The binder covers a patch of a thioredoxin-dependent peroxiredoxin from Halobacteriales where exposed tyrosines lie between a stretch of strand and a loop bearing a phenylalanine. Charged and polar side chains border this aromatic surface.

Target sequence: MVGTGDIAPDFTLRGTDGQMLTQYTLSEYTDEGFVILSFYMNDFSPVCSDQMCDLDDIELFQFEEDVTMFGISPDYVYSHREYSRQKGITFPLLSDTQFEVSKEYGVYDPELESGVRRALFLLDSERRVQFRWVAEDNWEAWDHGTTEALKEALDGLRA

Starting minibinder, 76 residues: GAEDAALLAALSLGPGPELLTPEEILAEAQQELANLQDFYENKAKPGGNRDFREIYEAKIKVMRAPVERVQAIIDQ

The binder's first helix and the following loop lie against target R14 and L21 to Q23, and also reach Y76 and Y78. Its second helix meets target R14 and Y76, while its third runs across F44 and Y78. All structures here are computed, and every effect on binding is a judgement drawn from the modelled interface, not a measurement.

## Round 1: F39N

Binder F39, in the second helix, only grazes target E113. With asparagine there, predicted binding is essentially unchanged, and the starting design stays. N39 makes no lasting contact, although binder K43 gains a hydrogen bond to the E113 backbone. The ring appears to contribute little.

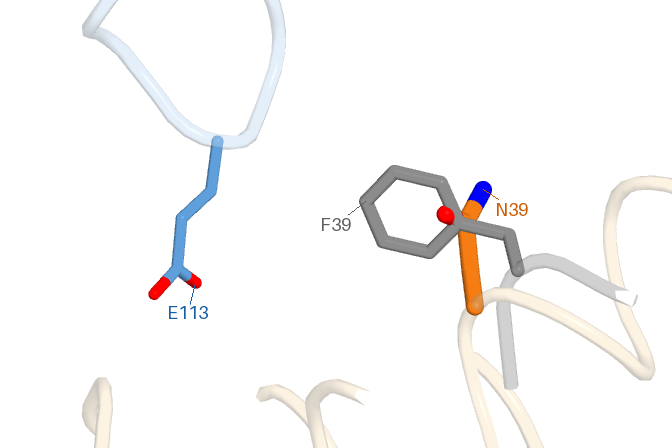
F39N beside target E113, with the old side chain in gray, the new one in orange and the target in blue. Throughout, dashed lines are the polar contacts of just the one model drawn; the text goes by what most predictions agree on, which may be fewer bonds.

## Round 2: L11F

Binder L11, in the first helix, rests against target Y76. Phenylalanine comes out behind in the prediction. F11 touches target Y76, V77 and Y78 and forms a backbone hydrogen bond to R14, while binder A65 loses Y78. The larger ring may disturb neighbouring packing despite its wider reach.

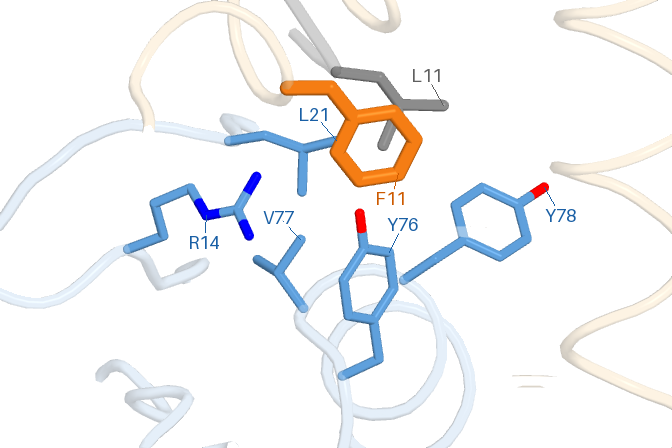
L11F among target R14, L21, Y76, V77 and Y78.

## Round 3: G14A/K59Q

The backbone of binder loop residue G14 hydrogen-bonds to target Q23. In the third helix, K59 forms a salt bridge with target D75, hydrogen-bonds to N42 and leans on F44. Together, the replacements reduce predicted binding. A14 keeps its backbone bond, and Q59 retains F44 while hydrogen-bonding to D75 and the D43 backbone. Lost charge or a more restricted loop could be responsible, but this round cannot separate them.

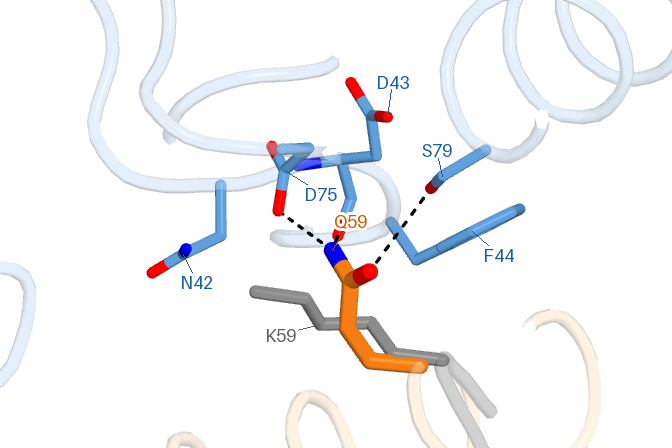
K59Q with target N42, D43, F44, D75 and S79.

## Round 4: G16K

G16, in the same binder loop, lightly brushes target Q23. The predicted effect of lysine is negative. The variant cannot be placed reliably on the target, so contacts offer no explanation; the loop may need a shape that glycine adopts more easily.

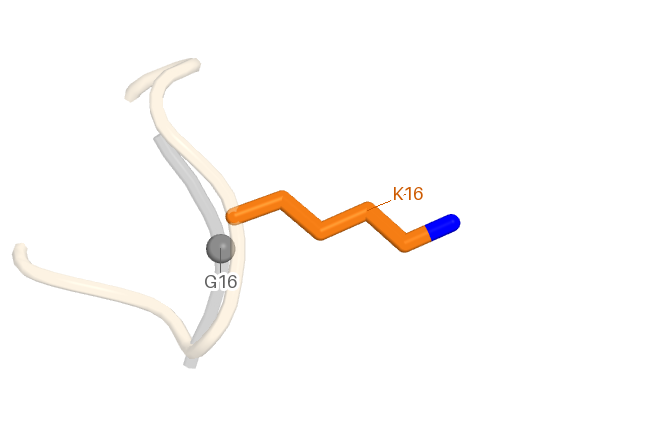
G16K, with no target residue near enough to be drawn.

## Round 5: A10L/L11Y

In the binder's first helix, A10 sits against target L21 and L11 against Y76. Predicted affinity decreases when both are enlarged. L10 scarcely reaches L21, Y11 lies against target Y78, and binder A65 loses that tyrosine. Extra bulk seems to fit poorly here, although neither replacement is tested alone.

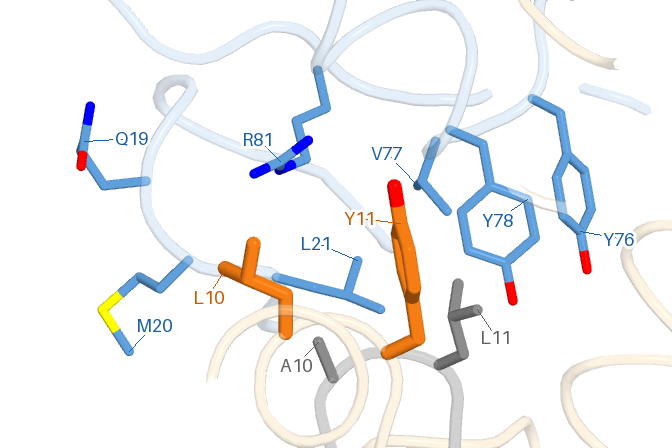
A10L/L11Y with target residues including L21, Y76 and Y78.

## Round 6: F39Y

Tyrosine adds a hydroxyl to binder F39, which is in marginal contact with target E113. The variant comes out about level in the prediction and is not kept. Y39 settles more firmly against E113, but this peripheral contact apparently matters little.

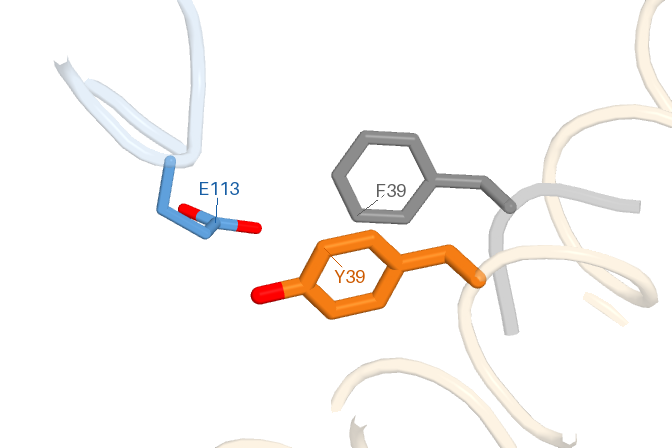
F39Y next to target E113.

## Round 7: L11E

Glutamate replaces binder L11, the leucine against target Y76. Predicted binding is greatly reduced, and no dependable bound arrangement emerges. A likely cause is the cost of stripping water from a charge in largely hydrophobic surroundings.

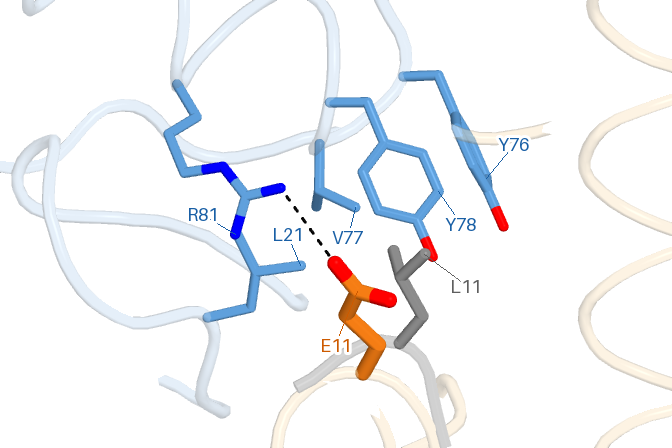
L11E with target L21, Y76, V77, Y78 and R81.

## Round 8: E28G

Binder E28, in the second helix, forms a salt bridge with target R14 and both touches and hydrogen-bonds to Y76. Glycine comes out far behind in the prediction, with the binder's placement uncertain. Removing the side chain removes its interactions, and glycine may also loosen the helix.

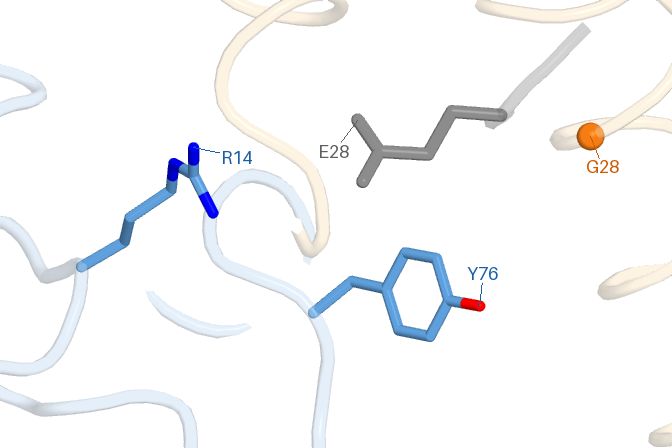
E28G with target R14 and Y76.

## Round 9: K59N

Asparagine shortens and neutralizes binder K59, which engages target N42, F44 and D75. Predicted affinity holds roughly steady, so the start remains the best design so far. N59 keeps only the F44 contact. The salt bridge therefore seems dispensable, and lost charge alone is an unlikely explanation for round 3.

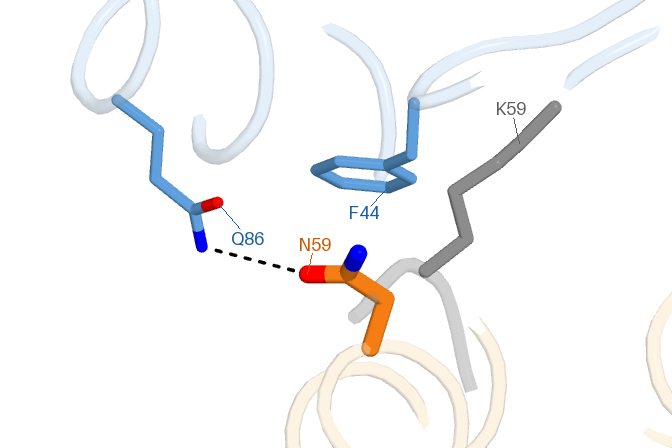
K59N with target F44 and Q86, the old binder superimposed on the new pose.

## Round 10: P66L

Binder P66 lies in the third helix, against target Y78. Leucine improves predicted binding, and P66L is carried forward. L66 spans target Y76 and Y78, while binder A65 leaves Y78. The longer hydrophobic side chain probably covers the rings better, and removing proline may also regularize the helix.

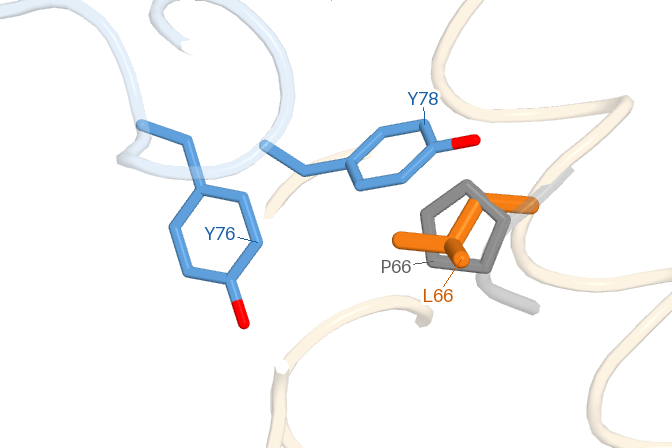
P66L beside target Y76 and Y78.

## Round 11: L11H/V62E

In the best design so far, binder L11 touches target L21, and V62 in the third helix sits among target F44, Y78 and E82. The predicted effect of the pair is strongly negative, and the complex has no reliable geometry. Both replacements make hydrophobic contact positions polar, and E62 may repel E82, but their separate costs are unknown.

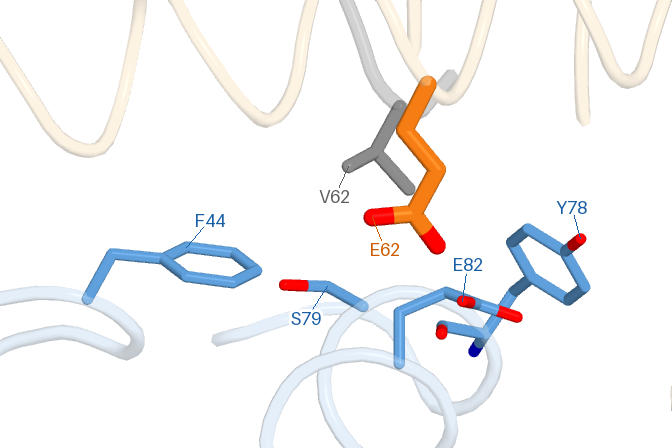
V62E with target F44, Y78, S79 and E82, the variant superimposed on the earlier design's pose.

## Round 12: F39L

Binder F39 now rests against target E113. Leucine leaves predicted binding about unchanged and is not adopted. L39 has no persistent target contact, which again suggests that touching E113 from here is optional.

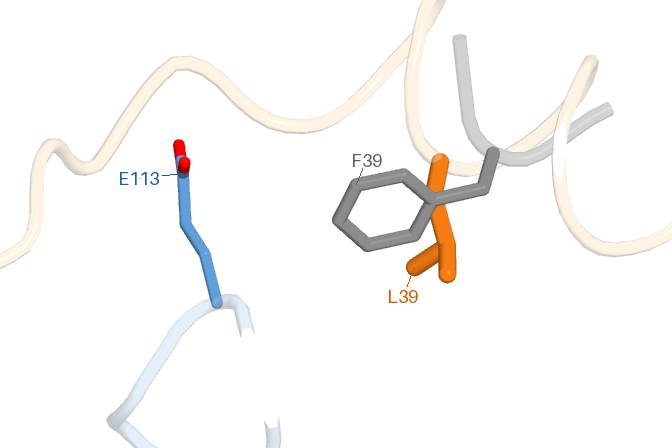
F39L near target E113.

## Round 13: E32K/L66F

Binder E32, in the second helix, lies against target Y76, and binder L66 covers Y76 and Y78. With both replaced, predicted affinity decreases sharply. K32 nearly loses Y76, whereas F66 keeps both tyrosines, and binder Y56 now touches and hydrogen-bonds to target E113. The charge reversal or the bulkier ring could be at fault; neither is isolated.

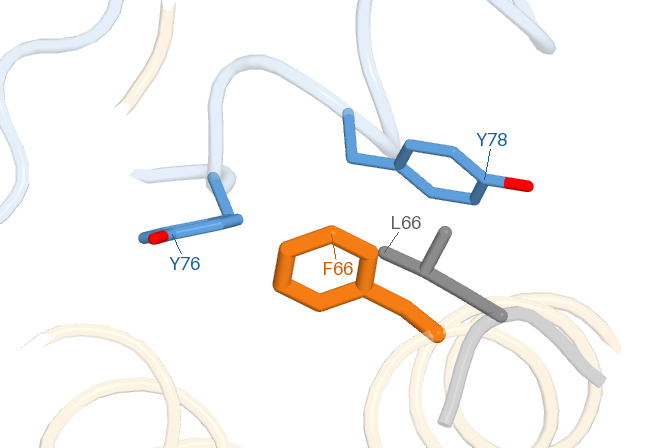
L66F against target Y76 and Y78.

## Round 14: E28D

Aspartate keeps the charge of binder E28 but shortens the side chain that links target R14 and Y76. Predicted affinity increases greatly, and E28D joins P66L in the best design so far.

D28 gives up the R14 salt bridge, instead touching and hydrogen-bonding to both Y76 and Y78. Binder L13 and P15 now rest on target R14, and A10 on M20, while binder F39, V62 and M63 lose target E113, Y78 and Y76 respectively. Read alongside E28G, this suggests that the site rewards a hydrogen-bond acceptor, with the shorter one seating the binder better around the tyrosines.

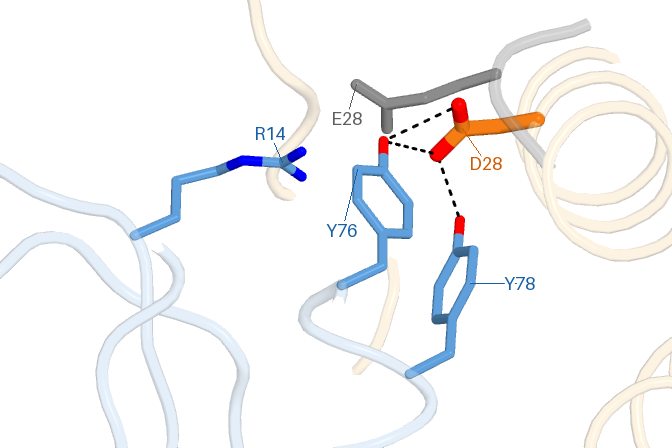
E28D with target R14, Y76 and Y78.

## Round 15: L13Q

Binder loop residue L13 nestles against target R14, L21 and T22, its backbone hydrogen-bonded to R14. Glutamine has a large negative predicted effect. Q13 keeps only the backbone bond, binder P15 loses R14, and D28 loses its hydrogen bond to target Y78. Leucine probably anchors the loop in a way that also supports neighbouring contacts.

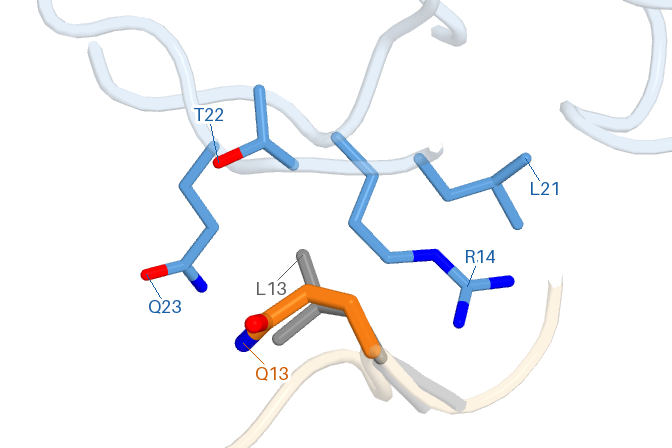
L13Q with target R14, L21, T22 and Q23.

## Round 16: F39E/I55S

Binder F39 now lacks any stable target contact, while I55, in the third helix, touches target N42 and S45. The pair comes out ahead in the prediction, and both replacements are kept. E39 still has no regular partner, and S55 retains N42 and S45. Elsewhere, binder K43 hydrogen-bonds to the target's E113 backbone, binder N49 meets target W139, and binder D51 hydrogen-bonds to target S45. The small serine may let its neighbours approach, but the gain cannot be assigned to either replacement alone.

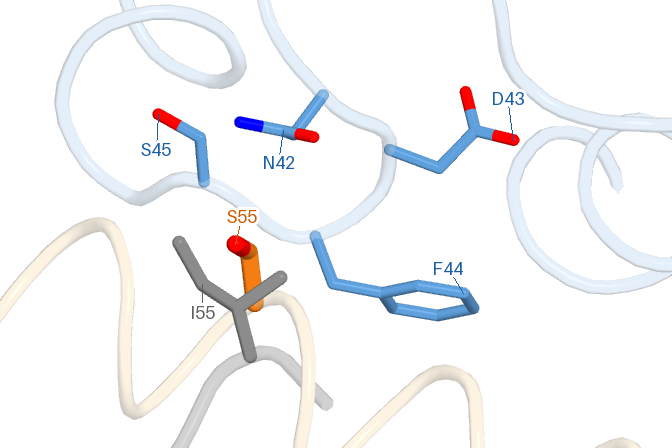
I55S with target N42, D43, F44 and S45.

## The resulting design

The best design overall carries E28D/F39E/I55S/P66L. It comes out far ahead of the start in the prediction, with a confidently modelled interface.

Final sequence: GAEDAALLAALSLGPGPELLTPEEILADAQQELANLQDEYENKAKPGGNRDFRESYEAKIKVMRALVERVQAIIDQ

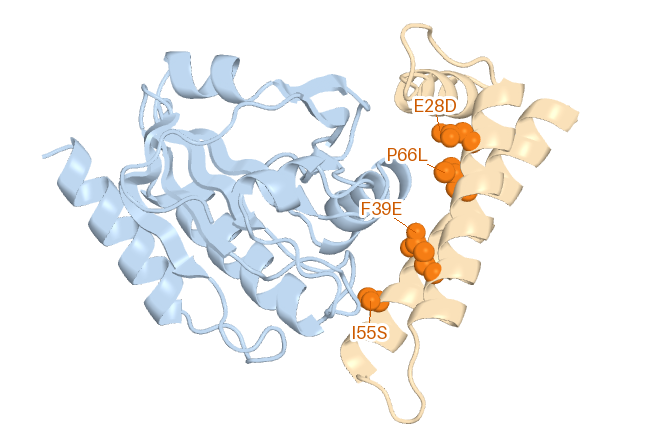
The final complex, with the target in pale blue, the binder in pale orange and the side chains of E28D/F39E/I55S/P66L as orange spheres.

## What this target wants from a binder

The predictions favor an interface centred on target Y76 and Y78, with aspartate at binder position 28 hydrogen-bonding to both and leucine at 66 covering Y78. They also favor leucines at binder positions 11 and 13, where the first helix and loop meet the surface around target L21 and R14. Binder A10, G14, E32 and V62 are sensible to retain, and serine at 55 with glutamate at 39 is preferred, although these preferences rest on paired replacements. Binder position 39 is otherwise tolerant, and 59 can do without its salt bridge.

The predictions disfavor aromatic or acidic side chains at binder position 11, polar glutamine at 13, lysine in place of glycine at 16, and loss of the side chain at 28. Across this surface, they reward side chains of fitting size and polarity more consistently than added bulk or additional contacts.